# Side chains at the interface of a minibinder and leucine-responsive regulatory protein

The target is the leucine-responsive regulatory protein from Deferribacterales.

Target sequence: MALDSIDVQILNMLIENGRISYTDIAKEVGMKPPSVIDRIKKMESDGIIYDYTARVDYRKMGFDMVAFVGIVMDNPVYIDDFENIFKNVDEDIVECYHVTGDFTLLLKVITKNTNTLAGIIRKLRELPGVASTNTILVFSTMVNRVHKI

Starting binder sequence: SNEENIRIAIEAFVKIADAADEIEDDIFDRAIELFEKVRKNGGSKEAFDEAFDYVDENGLEKFVQ

Computed backbone of the complex, before any changes:
Amino acid sequence: MALDSIDVQILNMLIENGRISYTDIAKEVGMKPPSVIDRIKKMESDGIIYDYTARVDYRKMGFDMVAFVGIVMDNPVYIDDFENIFKNVDEDIVECYHVTGDFTLLLKVITKNTNTLAGIIRKLRELPGVASTNTILVFSTMVNRVHKI
Amino acid sequence: SNEENIRIAIEAFVKIADAADEIEDDIFDRAIELFEKVRKNGGSKEAFDEAFDYVDENGLEKFVQ
């Protein structure tokens, strides 16, 4: 089940450019396109490659606020339900982590302005089991890179 | 400076937002509107002073300390 060095090479090329052609991959790794396709299909089937997406500059699209919201839960029973709950609170909640430390959950929010952020925080504070929220606004993102294998 | 005014207003905003259920809805909504105005007006002294006068007049300073 282990990936070989060619599989890793293909993955890193896809990580850098998800629109790279099978022909260009094949040239780089010294294989024929059908063999590259078979390797990629297997990595997709095994769930090693689970998605293809675009990276977007959300500030240019009018999303002026990036924040991390720490949530303290007073009853851990509700944690198992929260994946679906947070998705339904607001689409602007883009990440949710169960974490160690002073918070129970850490959310990343990408939203348009102070009004929309305040609305999201209000909704979160109304959820059952939420004892407090602690919001950290991101002034700038200094590094945002994709992890290479 | 105008940039400093924005940073101070944003700091106050997140503290007030995290206390939303402790603040009367009308007072809260107006405060959020005034902080947005600071950001939209590039941190102008006029917008900044209006926002923080409102904070002082409505007893919100306890949340922003």
């Amino acid at each position: 089940m282990a990936l070989d060095s060619i599989d890793v090479q293909i993955l890193n090329m896809l990580i850098e450019n998800g629109r790279i052609s099978y022909t260009d991959i094949a040239k780089e790794v010294g294989m024929k396109p059908p063999s590259v396709i078979d390797r990629i299909k297997k990595m997709e089937s095994d769930g090693i490659i689970y998605d293809y997406t675009a990276r977007v500059d959300y500030r240019k699209m009018g999303f002026d606020m990036v924040a991390f919201v720490g949530i303290v839960m007073d009853n851990p029973v509700y944690i198992d339900d929260f994946e679906n709950i947070f998705k339904n609170v607001d689409e602007d909640i883009v990440e949710c982590y169960h974490v160690t430390g002073d918070f129970t959950l850490l959310l990343k929010v990408i939203t348009k302005n102070t009004n929309t952020l305040a609305g999201i925080i209000r909704k979160l504070r109304e959820l059952p089991g939420v004892a407090s929220t602690n919001t950290i606004l991101v002034f700038s993102t200094m590094v945002n890179r994709v992890h290479k294998i | 400076s105008n940039e400093e005014n924005i940073r101070i207003a944003i700091e106050a905003f997140v503290k007030i937002a995290d206390a939303a259920d402790e603040i009367e809805d009308d007072i809260f909504d107006r405060a959020i509107e005034l902080f947005e105005k600071v950001r939209k007006n590039g941190g102008s002294k006029e917008a900044f002073d209006e926002a923080f006068d409102y904070v002082d007049e409505n007893g919100l300073e306890k949340f922003v300390q």

All structures and outcomes here are computed rather than measured, so real binding may differ.

## The first two binder helices

After D18W/A20E, how well does the binder bind? Probably far less well than the starting design, which remains our template. D18, on the first helix, hydrogen-bonds to target R125, T133 and T135, while loop residue A20 only grazes R125. The variant has no reliable pose. A bulky tryptophan plausibly cannot reproduce aspartate's compact polar network, though E20 may share the blame.

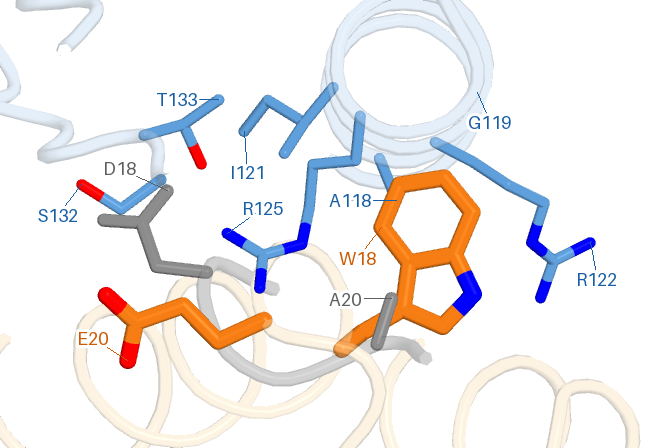
D18W/A20E laid onto the template's pose near target I121, R125 and T133, with old side chains gray, new ones orange and target residues blue. Each close-up shows one of several predicted models, with close polar atoms joined by dashes; a bond that most other predictions lack is treated as absent in the text.

Suppose we introduce R7H/F28D/E36K/R39N: what happens to binding? It likely weakens sharply. In the template, R7 rests on target F139. Along the second helix, F28 covers target A118 and R122, E36 hydrogen-bonds to target T114, and R39 forms a salt bridge with target D64. With all these disturbed and no dependable pose, we cannot name a culprit.

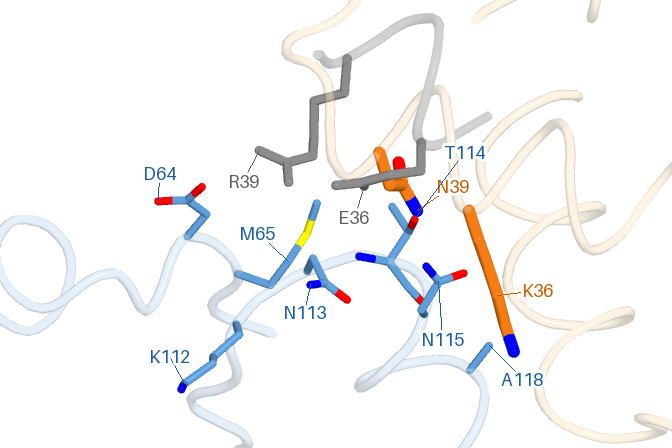
R39N and E36K laid onto the template's pose near target D64, M65 and T114.

Does F13Y/E36K retain, exceed or fall short of the template's predicted binding? It falls far short, with no convincing placement. F13 lies against target T114, L117 and A118, a largely nonpolar patch where tyrosine's hydroxyl may lack a partner. E36 bonds to the backbone of target T114, and lysine cannot take over as a hydrogen-bond acceptor.

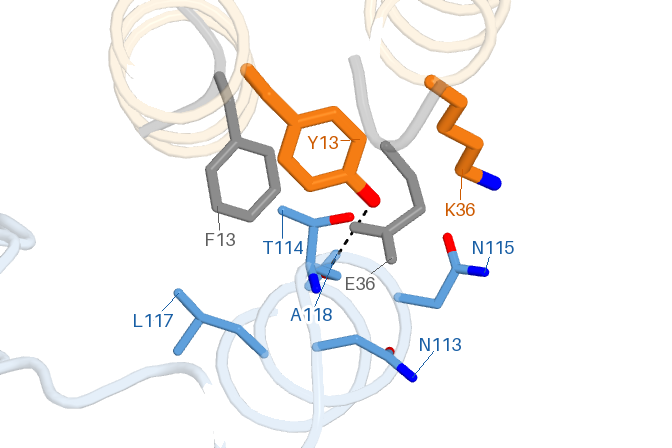
F13Y/E36K beside target T114, L117 and A118.

True or false: I10V/E36Q binds less well than the template? True, and by a wide predicted margin. Valine shortens a side chain that reaches target L137 and F139, and glutamine removes the charge facing target T114. Both replacements look mild, yet the pose becomes uncertain, suggesting that at least one site is exacting.

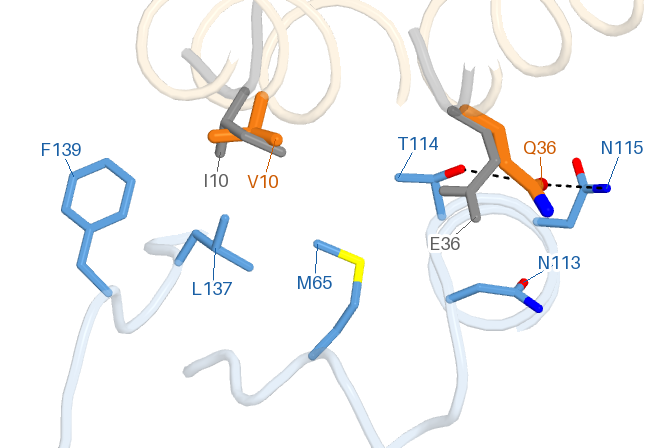
I10V/E36Q beside target T114, L137 and F139.

After F13R/I32L, how does binding fare? Probably much worse, and no clear pose emerges. Arginine brings charge to the patch around target L117, while leucine reshapes the second-helix side chain lying on target T114, N115 and A118. Burying a charge could be costly, but the pair does not separate the two effects.

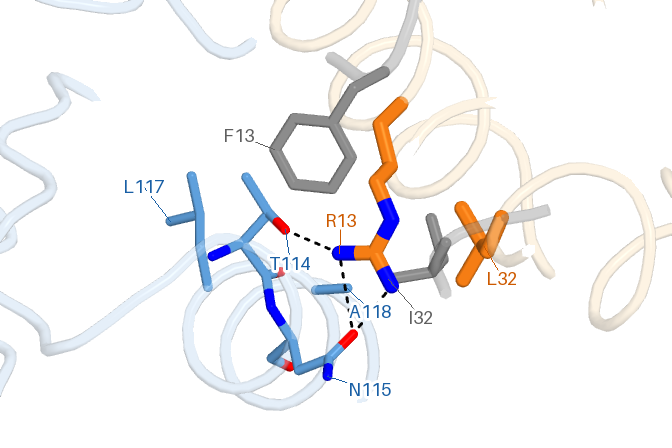
F13R/I32L beside target T114, N115, L117 and A118.

Suppose we make V14A/E33D: what happens to binding? It likely improves, and this variant becomes the template. On the first helix, alanine keeps valine's contact with target T135, and neighboring F13 now reaches target L137. On the second, D33 hydrogen-bonds to target N115, which E33 only brushes. Shorter side chains may let the helices settle closer, though neither earns the credit alone.

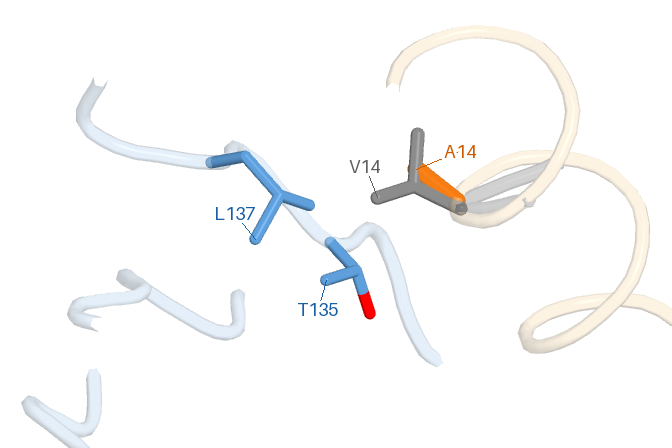
V14A beside target T135 and L137.

## Facing the target's helix and strands

Does R7V/A17W/D18V/D29W match, beat or trail the new template? It is predicted to trail badly, without a trustworthy pose. Small A17 sits against target I121, where tryptophan probably lacks room. The other replacements remove D18's side-chain hydrogen bonds, D29's salt bridge to target R122, and the long arginine lying on target F139.

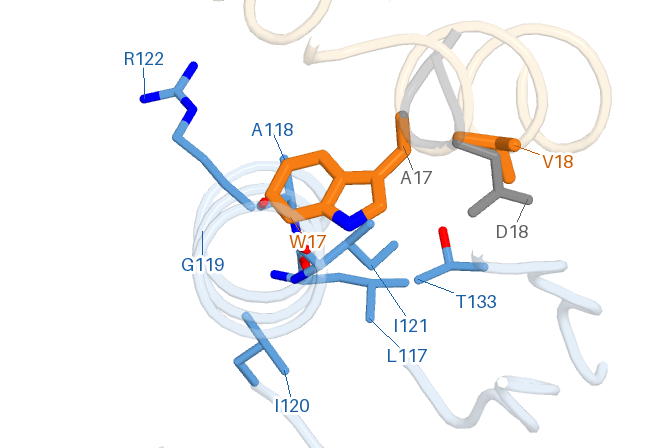
D18V and A17W laid onto the template's pose near target I121, R122 and T133.

True or false: A14T/D18Q/D33Q/E36T weakens binding? True, severely so in the prediction, which leaves the placement unresolved. Threonine adds a branch beside target T135. The other replacements remain polar but change the reach and charge of groups bonding to target T133, T135, N115 and T114. Polarity alone is apparently insufficient.

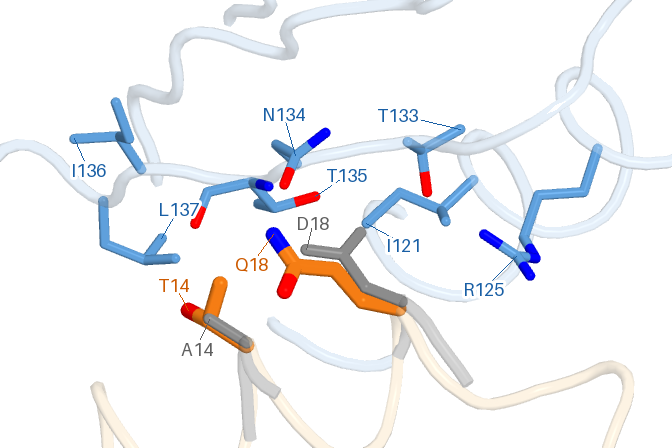
D18Q and A14T laid onto the template's pose near target T133, N134 and T135.

After F28N/R39W, how well does the binder hold on? Probably far less well, with no settled pose. Asparagine offers little of the nonpolar surface that F28 lays over target A118 and R122, and tryptophan cannot replace R39's charge pairing with target D64. Either loss could matter.

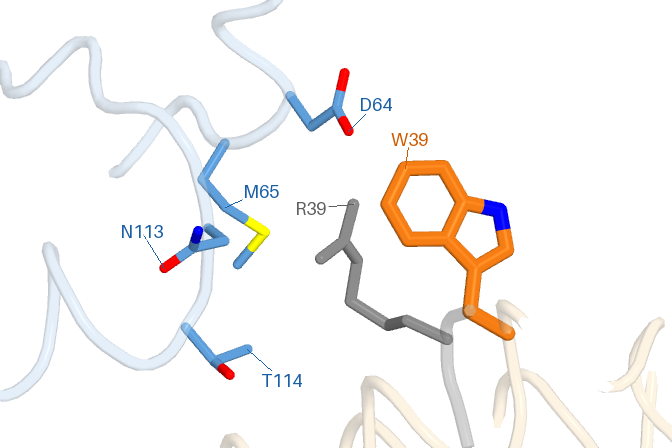
R39W laid onto the template's pose near target D64 and M65.

Suppose we try D18S/F28I: what becomes of binding? It probably drops steeply. Serine may be too short to span target T133 and T135 as D18 does. Isoleucine stays hydrophobic but lacks the flat ring that meets target A118 and R122. Without a reliable pose, both explanations remain inferences.

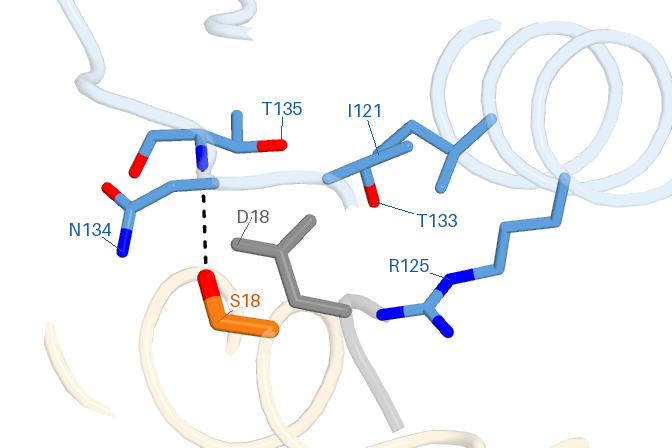
D18S beside target R125, T133 and T135.

Does R7P/A19L/F28M/E36N retain, exceed or fall short of the template's expected binding? It falls far short and cannot be placed with confidence. Proline may distort the first helix near target F139, methionine gives up F28's ring, and asparagine may not reach target T114. A19 hardly meets target R125, so its contacts say little about leucine.

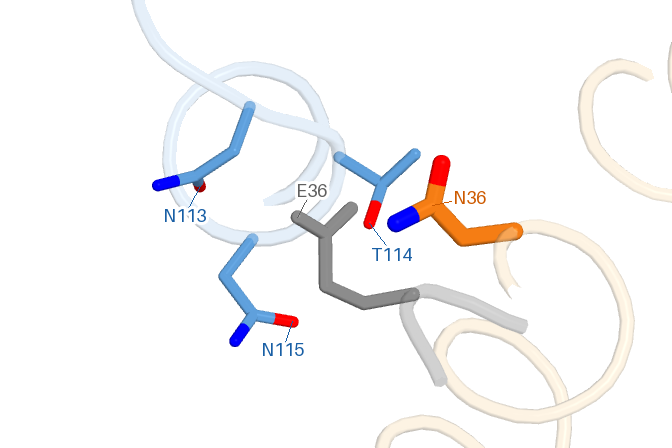
E36N beside target N113, T114 and N115.

## The binder loop and the patch around target L137 and F139

True or false: F13I/D21V binds less well than the template? True, the predicted loss is large and the pose uncertain. Isoleucine probably cannot fill F13's place among target T114, L117, A118 and L137. In the loop, valine also removes D21's salt bridge to target R125.

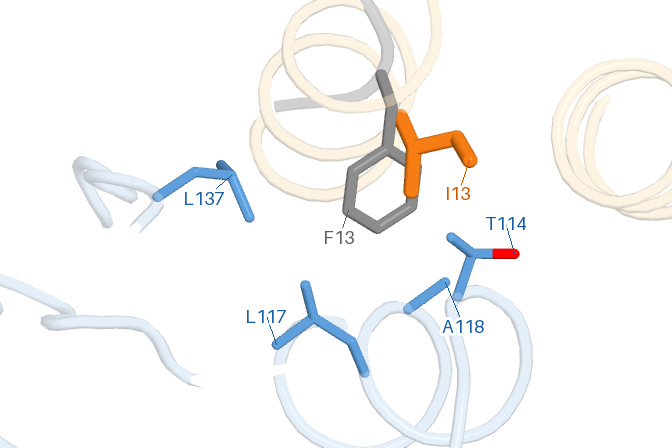
F13I beside target T114, L117, A118 and L137.

After D21P/V55I, how well does the binder bind? Probably about as well as before, and the template stays. Proline trades the salt bridge for packing against target R125, while position 55, on the third helix, makes no lasting target contact either way. The bridge thus seems dispensable, which casts suspicion on F13I in the previous variant.

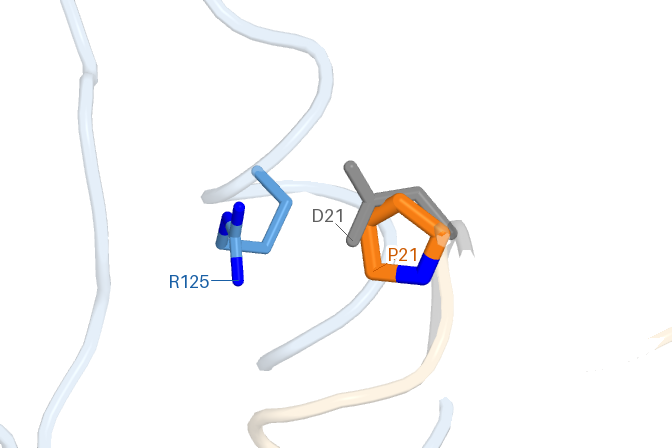
D21P beside target R125.

Suppose we introduce I6Y/D21P: what happens to binding? It likely improves, and both replacements enter the template. P21 again leans on target R125. On the first helix, Y6 reaches target F139, whereas I6 has no steady partner. Since the previous proline variant changes little, the added aromatic contact is the likelier source of the gain.

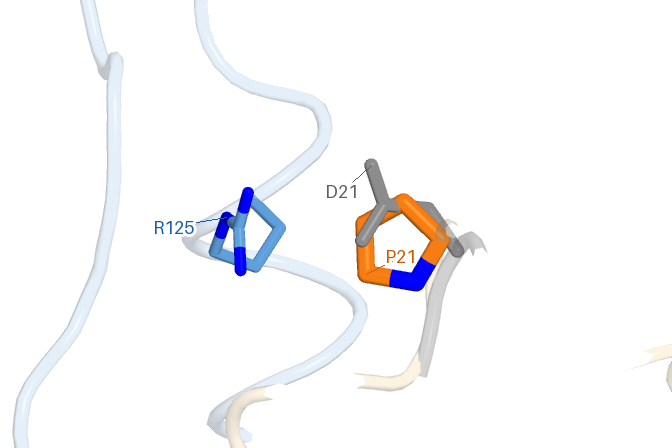
D21P with target R125.

Does R7Y/D33H match, beat or trail this template? It trails in predicted binding and is set aside. Y7 still meets target F139, but binder Y6 loses that contact, perhaps because the tyrosines compete. Binder F13 also leaves target L137, and binder I32 leaves target T114. Position 33 only skims target N115 in both models, so its contacts explain little.

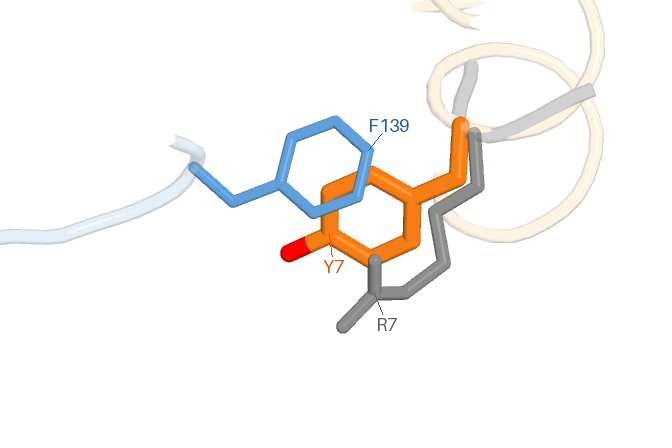
R7Y beside target F139.

True or false: Y6L/I10M/P21G/A47D weakens binding? False, predicted binding improves, and this becomes the template. M10 keeps isoleucine's contacts with target L137 and F139 and adds target T114. L6 and G21 give up their predecessors' contacts, but binder A20 now touches target R122 and makes a backbone hydrogen bond to target R125, which also forms a salt bridge with binder E22. Methionine's reach and glycine's flexibility may both help, though neither is isolated. Position 47, on the third helix, has no steady target contact before or after.

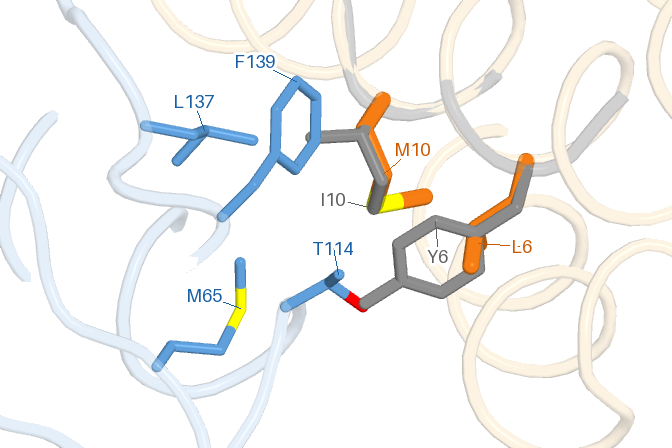
I10M and Y6L near target T114, L137 and F139.

## The second binder helix and target T114

After D25Y/E36T, how well does the binder bind? Probably less well, so the template stands. Y25 rests on target R122, which D25 scarcely reaches. T36 hydrogen-bonds to target T114 and N115, but loses E36's backbone interactions with T114 and its packing on target N113. Binder I32 also slips off T114. These losses seem to outweigh the gains, which include binder F13 meeting target A118 and binder R39 bonding to the backbone of target D64.

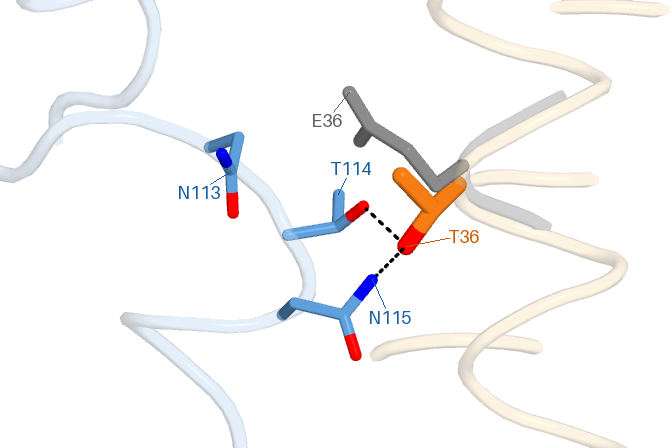
E36T beside target N113, T114 and N115.

Suppose we make A14I/I32L/E36S/R39K: what happens to binding? It probably weakens, and the template is kept. K39 preserves the contacts with target D64 and M65, but S36 bonds to target T114 without glutamate's hold on the backbone. I14 loses target L137, and L32 barely reaches target A118. Binder F13 and F28 shed contacts too, as though the larger residue at 14 or the reshaped one at 32 props the surfaces apart.

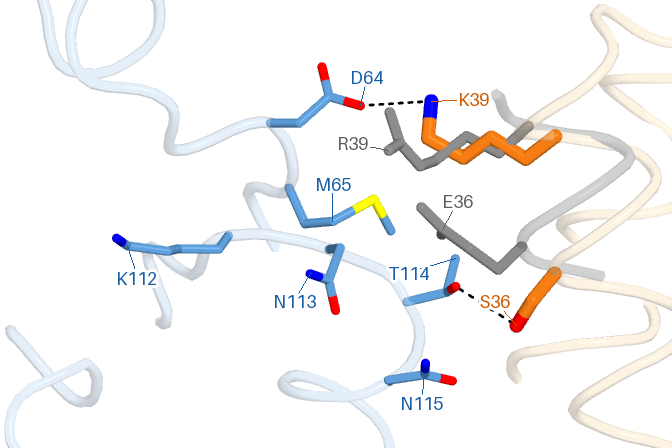
R39K and E36S near target D64, M65 and T114.

## The interface as a whole

The best design is the Y6L/I10M/P21G/A47D variant, predicted to bind far better than the starting binder. Relative to that start, it carries I6L/I10M/V14A/D21G/E33D/A47D.

Final sequence: SNEENLRIAMEAFAKIADAAGEIEDDIFDRAIDLFEKVRKNGGSKEDFDEAFDYVDENGLEKFVQ

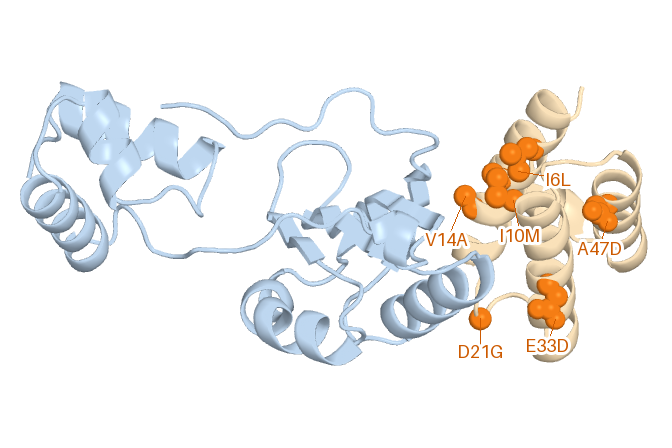
The final complex, with the target pale blue, the binder pale orange and side chains that differ from the start as orange spheres.

So what does this target want? The predictions favor a hydrophobic center on the binder: methionine at 10, phenylalanine at 13 and 28, isoleucine at 32, and small alanines at 14 and 17. Around it they favor carboxylates of the right length, with D18 facing target T133 and T135, E36 facing target T114, and perhaps D33 facing target N115. Binder E22, D29 and R39 complement the charges of target R125, R122 and D64, while binder R7 lies on target F139. Loop position 21 can do without its charge and takes glycine in the best design.

Because the replacements come in groups, these preferences are inferences. Still, the predictions disfavor every variant that replaces binder F13, D18, F28 or E36, even conservatively, and they argue against adding charge to the nonpolar center or bulk where the first helix lies close to the target.